The target is a dehydrogenase (DH) domain-containing protein from Pseudomonas.

Target sequence: MTIESKDWYAQNNTMPGDQFFRVYGKVTVNHPGIEPVLVPYEGPQFLDLAMRLTLKLVEHEGIFPAVVCEKNVSFSAEALTQNVPFVEIRHEGKRLISMQVQQTC

Starting binder: SLLKYKFEIVDPEDKKEIASAELTFPASLLKKGSTVAVNLDSLHDVKGLNILDKTHSFSISKDGKVIASAEAKISEDQLEVEFNDVYPN

The predicted pose of the binder on its target:
Amino acid sequence: MTIESKDWYAQNNTMPGDQFFRVYGKVTVNHPGIEPVLVPYEGPQFLDLAMRLTLKLVEHEGIFPAVVCEKNVSFSAEALTQNVPFVEIRHEGKRLISMQVQQTC
Amino acid sequence: SLLKYKFEIVDPEDKKEIASAELTFPASLLKKGSTVAVNLDSLHDVKGLNILDKTHSFSISKDGKVIASAEAKISEDQLEVEFNDVYPN
């Protein structure tokens, strides 16, 4: 049940007039009918400084070839106003990866 | 404000520490009756927690003084902690 993923990065841009928070990554899925989606974490707050996102795999109906695919996934929100040094991606109740947030302006 | 805390899990029978962590988090998370989570990866001696009873007692300390106490549930990679008491200072 370990999901392969790579090329994660998180950016919090605070440039006036162009402020945003974004996370990107690539997720390997077992067939093309699986769509990776990042959503806000909705569980208990952790006793740390990390922001959390949940990776969901949405399976679409249909017949798909058994071809392993790499798909892009992203999350976008308003720029963070608090010091958030790390983003943690969680999947099925477990940590998948943790990454530093790049502060840009 | 951000404060450094020690999170401890002790054996209920002999009061020996079986796991601990040094945590940094916003003080606003210390709230009686709230449920929070602690990553098992942040705990010292986490291997000793593989088969822990979910009724273990837990405490949070600052400068050697207990400031909160809790009961916890253990899952694969986290502790979910419900605070019984929080002592604001």
């Amino acid at each position: 049940m370990t999901i392969e993923s790579k090329d994660w990065y998180a950016q919090n841009n605070t440039m006036p007039g162009d402020q945003f928070f974004r996370v990107y990554g690539k997720v390997t899925v077992n067939h093309p009918g699986i769509e990776p989606v990042l959503v806000p974490y909705e569980g208990p707050q952790f006793l740390d400084l990390a922001m959390r996102l949940t990776l969901k795999l949405v399976e679409h109906e249909g017949i798909f070839p058994a071809v392993v695919c790499e798909k892009n996934v992203s999350f976008s929100a308003e720029a963070l106003t608090q010091n958030v040094p790390f983003v943690e991606i969680r999947h099925e109740g477990k940590r998948l990866i943790s990454m530093q947030v790049q502060q840009t302006c | 404000s951000l404060l450094k805390y020690k999170f401890e899990i002790v054996d209920p029978e002999d009061k020996k520490e079986i796991a601990s962590a040094e945590l940094t988090f916003p003080a606003s998370l210390l709230k009686k009756g709230s449920t929070v989570a602690v990553n098992l990866d942040s705990l010292h001696d986490v291997k000793g927690l593989n088969i822990l009873d979910k009724t273990h007692s837990f405490s949070i300390s600052k400068d050697g003084k207990v400031i909160a106490s809790a009961e916890a549930k253990i899952s694969e990679d986290q502790l979910e902690v419900e605070f019984n008491d929080v002592y604001p200072n």

None of these binders has been made or tested, so every structure and binding effect described here is a prediction.

## Step 1: Positions 39, 76 and 78

What does N39E + E76Q + Q78N do? The binder's Asn39 and Gln78 both rest against the target's Phe46, Gln78 also hydrogen-bonds to Arg90, and Glu76 grazes Lys94.

The result is a large predicted loss, so the starting design remains the current lead. No reliable complex emerges. A charge beside the target's aromatic ring may be unwelcome, but the three effects cannot be separated.

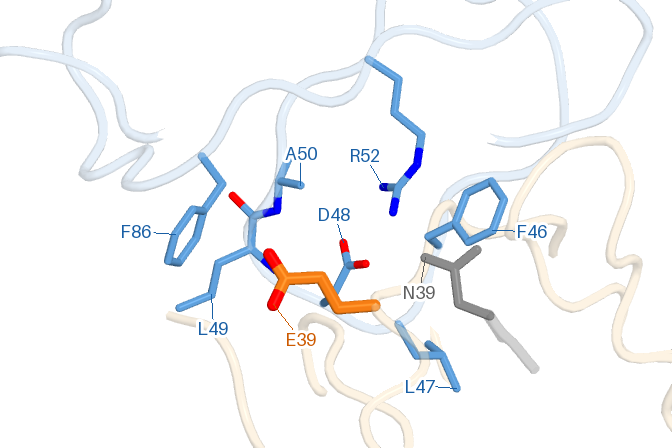
N39E, overlaid on the earlier pose near target Phe46, Asp48 and Arg52, with the old side chain gray, the new one orange and target residues blue. Dashes in these pictures mark polar contacts in a single prediction; some don't hold up in repeat predictions, and the text doesn't count them.

## Step 2: Positions 24, 60 and 80

How does T24V + I60Y + E80R fare? The binder's Thr24 skims target residues Leu47 to Leu49, Ile60 brushes Leu47, and Glu80 lies against Pro44.

The trio is predicted to diminish binding and is dropped. Its placement is uncertain, and the old contacts are too modest to point to a cause.

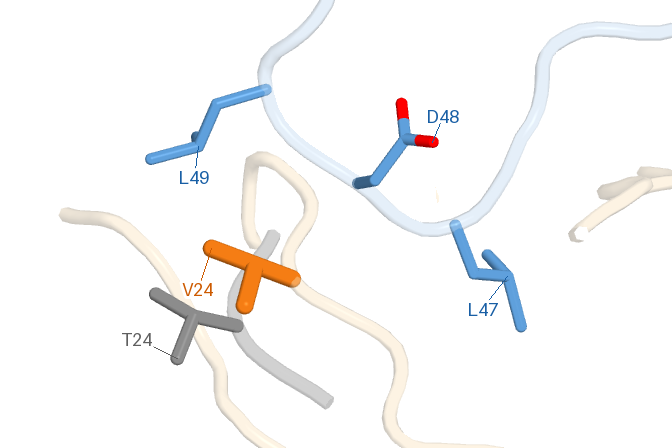
T24V, overlaid on the earlier pose beside target Leu47, Asp48 and Leu49.

## Step 3: Position 77

What happens with D77G? The binder's Asp77 forms a salt bridge with the target's Arg90, leans on Lys94 and hydrogen-bonds to the backbone of Arg95.

A predicted loss follows, and Asp77 stays. The model cannot settle on a binding mode, probably because glycine removes a charge suited to this basic patch and loosens the loop.

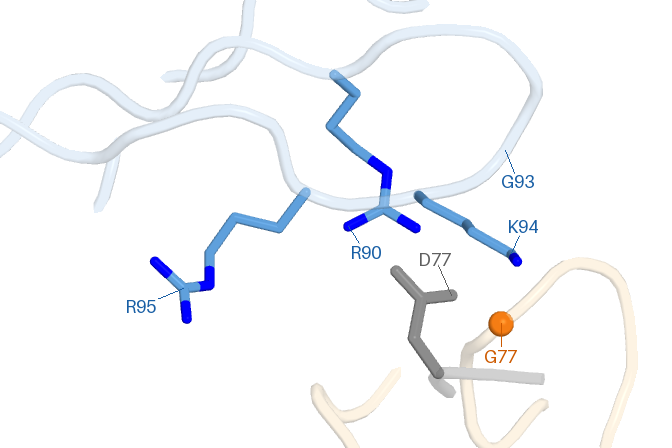
D77G with target Arg90, Lys94 and Arg95.

## Step 4: Position 39

What about N39A, which shortens a side chain in the binder's third strand that touches the target's Phe46?

This is predicted to boost binding, and the variant becomes the current lead. Ala39 still meets Phe46. A methyl group likely suits the ring better than an amide, which must give up water to pack there.

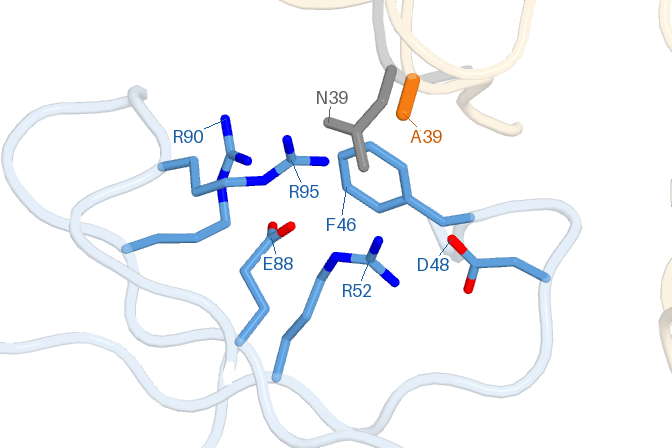
N39A near target Phe46, Asp48 and Arg52.

## Step 5: Positions 29 and 39

How does the binder take L29M + A39Q? Its Leu29 covers the target's Gln45 and Leu47, while Ala39 contacts Phe46.

Predicted binding falls sharply, and both substitutions are discarded. There is no dependable structure to inspect. Like step 1, this fits a dislike of long polar side chains at 39, though Met29 could also be responsible.

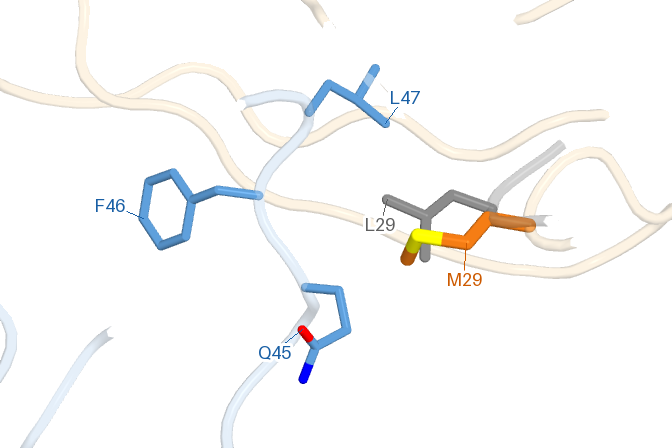
L29M, overlaid on the earlier pose by target Gln45, Phe46 and Leu47.

## Step 6: Position 25

What comes of F25R? The binder's Phe25, in the second strand, lies over the target's Leu47 and Asp48.

It brings a large predicted loss and is not kept. Although arginine could in principle pair with Asp48, no convincing complex forms. Covering Leu47 with a broad nonpolar ring seems to matter more.

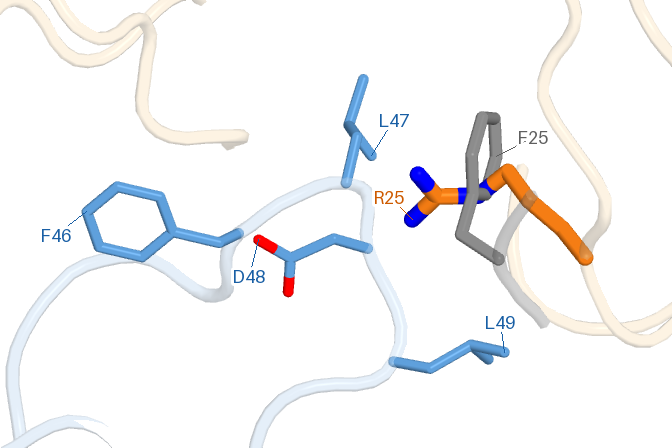
F25R, overlaid on the earlier pose along target Phe46 to Leu49.

## Step 7: Position 25 again

And F25L, which puts an aliphatic side chain where the binder's ring meets target Leu47 and Asp48?

This too is predicted to diminish binding greatly, so Phe25 remains. The binder's position is again unresolved. Hydrophobicity alone appears insufficient, and the ring's size and shape may support both the interface and the fold.

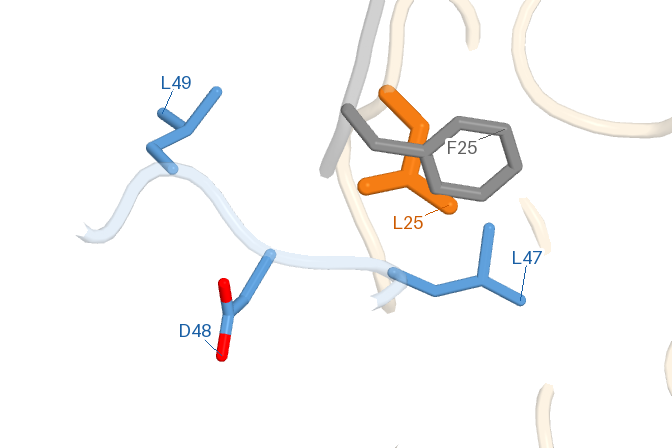
F25L beside target Leu47, Asp48 and Leu49.

## Step 8: Position 2

What is the effect of L2D, at a residue in the binder's first strand that packs against the target's Leu49?

The predicted loss is large, and the current lead stands. The variant docks in no clear way. Aspartate presumably offers Leu49 little nonpolar surface and is costly to shield from water.

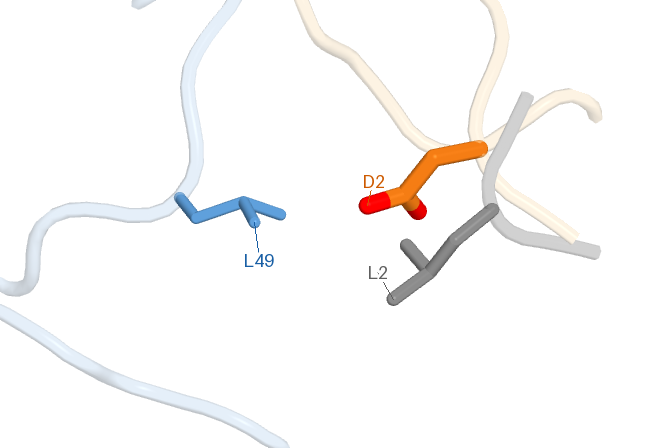
L2D, overlaid on the earlier pose next to target Leu49.

## Step 9: Position 78

Where does Q78M take the design? The binder's Gln78 touches the target's Phe46 and hydrogen-bonds to Arg90.

A predicted gain makes this the current lead. Met78 keeps the Phe46 contact without the hydrogen bond, suggesting that the bond is dispensable and that, in this pose, a nonpolar neighbor suits the ring.

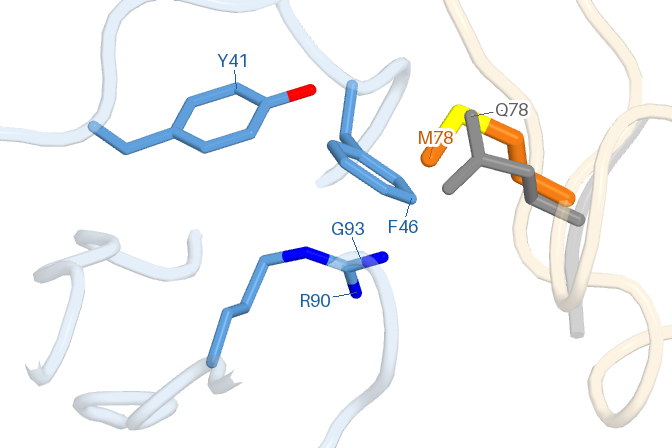
Q78M among target Tyr41, Phe46 and Arg90.

## Step 10: Position 29

What does L29K do in the binder loop where Leu29 rests on the target's Gln45 and Leu47?

It is predicted to diminish binding substantially and is set aside. Lys29 hydrogen-bonds to the target backbone at Phe46 and Asp48, but the binder shifts. Its Leu30 and Ser34 reach Leu47, and Thr35 trades packing on Pro44 for a backbone bond to Gln45. Meanwhile, binder Leu23 leaves Leu47 and Phe25 leaves Asp48. The new bonds apparently do not repay the lost packing.

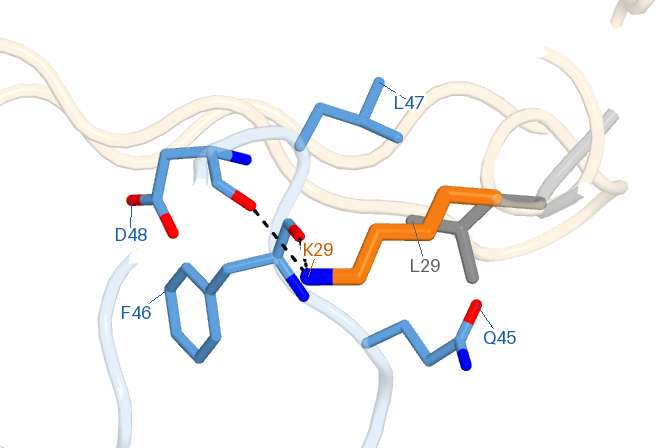
L29K with target Gln45, Phe46, Leu47 and Asp48.

## Step 11: Positions 2, 37 and 42

How does L2Y + A37V + S42M turn out? The binder's Leu2 contacts the target's Leu49. Ala37 touches Pro44 and Phe46 and makes backbone hydrogen bonds with Gln45 and Leu47, while Ser42 has no consistent partner.

Together they are predicted to boost binding, and all three carry forward. Tyr2 and Val37 preserve the old contacts, and Met42 reaches the target's Arg95. The pose moves: binder Glu80 meets Phe46 and takes over the Arg90 salt bridge from Asp77. Binder Leu30 replaces Leu23 against Leu47, and Phe25 loses Asp48. Valine's preference for strands may help, but no substitution is isolated.

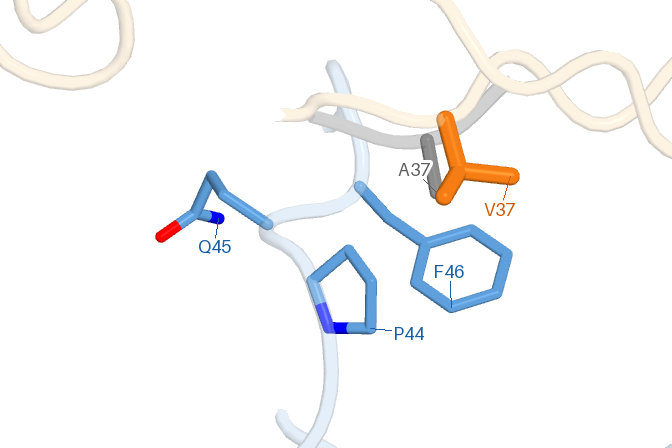
A37V against target Pro44, Gln45 and Phe46.

## Step 12: Positions 29 and 78

What happens with L29K + M78N in this background? The binder's Leu29 still lies on target Gln45 and Leu47, and Met78 now sits against Lys94.

The pair yields a predicted gain and becomes the current lead. Lys29 packs on the target's Gln45, hydrogen-bonds to the backbone of Phe46, Asp48 and Ala50, and forms a salt bridge with Asp48, despite the positive Arg52 nearby. Asn78 makes no lasting contact. Binder Leu23 and Phe25 regain their lost contacts, Leu30 and Met42 disengage, and Glu80 nears the target's like-charged Glu88.

Unlike in step 10, lysine's bonds here coexist with the second strand's packing. That may explain the reversal, though Asn78 could contribute.

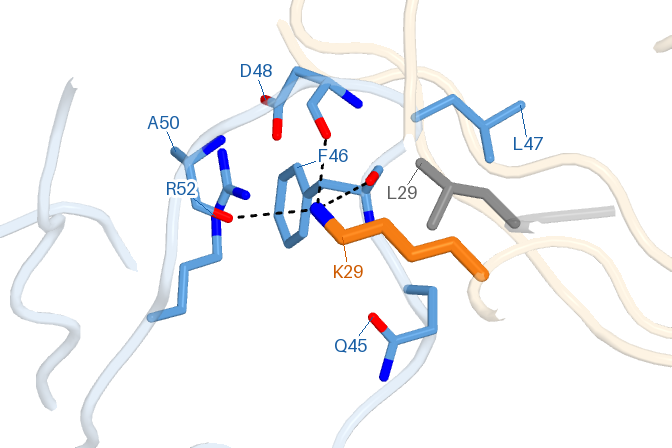
L29K among target Gln45, Phe46, Asp48, Ala50 and Arg52.

## Step 13: Position 2 again

What does the reversion Y2L do? The binder's Tyr2 packs on the target's Leu49 and now hydrogen-bonds to the backbone of Asn83.

Predicted binding is essentially unchanged, and Tyr2 is retained. Leu2 only brushes Leu49, while binder Met42 returns to Arg95. With aspartate disfavored earlier, the position seems to need a sizable, largely nonpolar side chain more than the hydrogen bond.

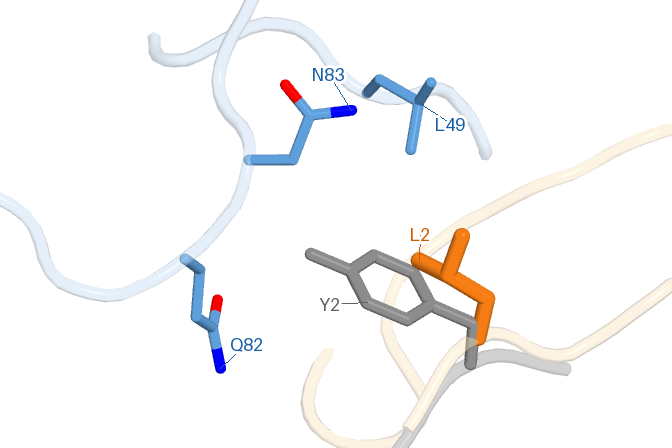
Y2L near target Leu49, Gln82 and Asn83.

## Step 14: Positions 25, 36 and 41

How do the three substitutions F25L + V36I + D41E fare? The binder's Phe25 and Val36 both contact the target's Leu47, Phe25 also meets Asp48, and Asp41 pairs with Arg95.

They give a large predicted loss and are dropped. No trustworthy arrangement is found. F25L was damaging alone and may suffice to explain this, leaving the other two unjudged.

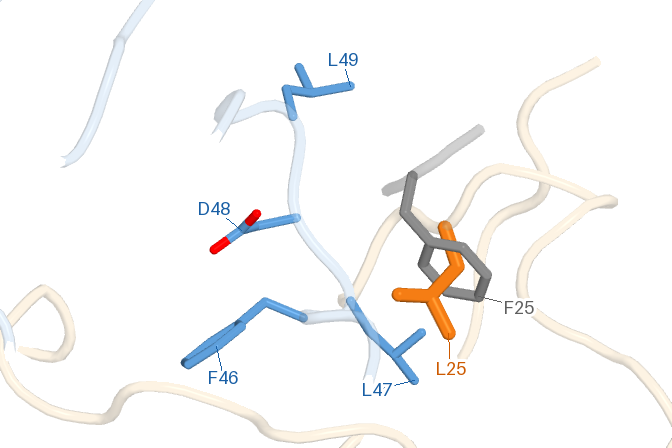
F25L, overlaid on the earlier pose near target Phe46, Leu47, Asp48 and Leu49.

## Step 15: Positions 30 and 80

What follows from L30I + E80V? The binder's Leu30 has no regular target contact, while Glu80 touches Phe46 and forms a salt bridge with Arg90, close to Glu88.

The pair is predicted to diminish binding severely, leaving the current lead in place. The complex is poorly defined. Losing the salt bridge is a plausible cause, although Ile30 might disturb its loop.

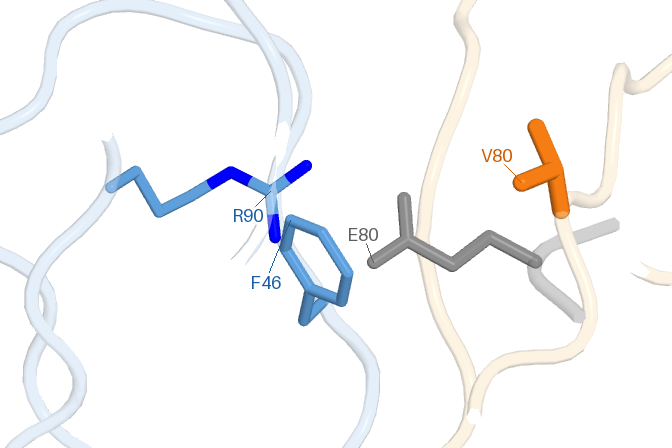
E80V, overlaid on the earlier pose with target Phe46 and Arg90.

## Step 16: Positions 36, 37 and 80

What of V36D + V37T + E80I? The binder's Val36 packs on the target's Leu47. Val37 touches Phe46 and bonds through its backbone to Gln45 and Leu47, and Glu80 contacts Phe46 and Arg90.

A steep predicted loss rules out the combination. The binder finds no clear seat. Polar groups in a nonpolar contact and the missing salt bridge could each be to blame.

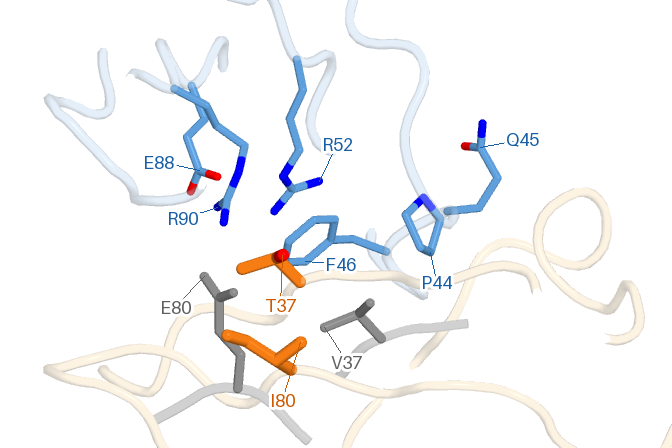
V37T and E80I, overlaid on the earlier pose near target Pro44, Gln45, Phe46 and Arg90.

## Step 17: Positions 38 and 80

How does V38Y + E80K compare? The binder's Val38 lies against the target's Leu47, and Glu80 sits by Phe46, paired with Arg90.

Predicted binding drops heavily, and neither substitution is kept. With no reliable structure, the cause is open: tyrosine may crowd Leu47, and lysine may repel Arg90.

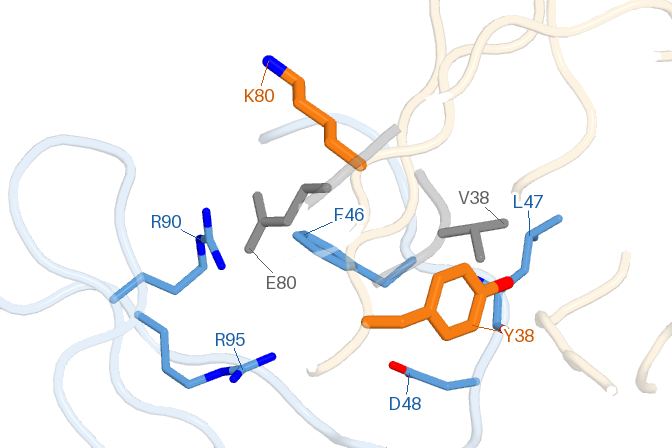
E80K and V38Y, overlaid on the earlier pose near target Phe46, Leu47 and Arg90.

## What this target asks of a binder

The best design comes from step 12 and carries L2Y + L29K + A37V + N39A + S42M + Q78N, a large predicted gain over the start.

Final binder: SYLKYKFEIVDPEDKKEIASAELTFPASKLKKGSTVVVALDMLHDVKGLNILDKTHSFSISKDGKVIASAEAKISEDNLEVEFNDVYPN

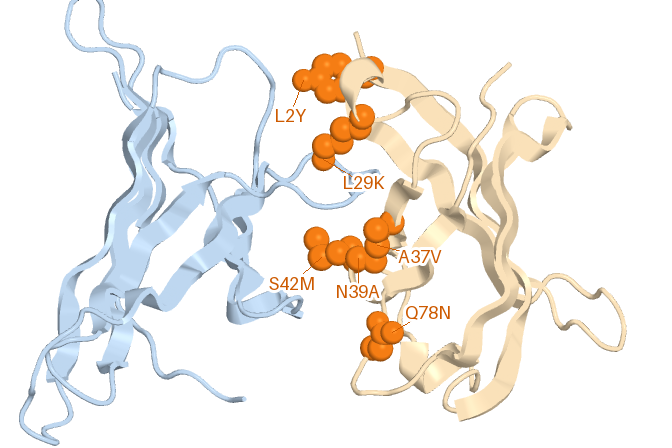
The final complex, with the target pale blue, the binder pale orange and side chains that differ from the start as orange spheres.

The predictions favor a binder that grips the target's loop from Pro44 to Ala50. Binder Val37 pairs its backbone with Gln45 and Leu47, while Thr35 rests on Pro44. Target Leu47 is enclosed by binder Leu23, Phe25, Val36 and Val38, with the aromatic ring at 25 especially important. Small, nonpolar Ala39 suits target Phe46, and tyrosine or leucine at binder position 2 suits Leu49.

Around this core, the modelled interface pairs binder Asp41 with Arg95, Glu80 with Arg90, and Lys29 with Asp48 and the neighboring backbone. Lysine at 29 is favored only in a background that preserves the surrounding packing.

The predictions argue against replacing the binder's Phe25 or placing aspartate at position 2. They also caution against long polar residues at 39 and against losing the acid at 80, though those changes were only tried alongside others.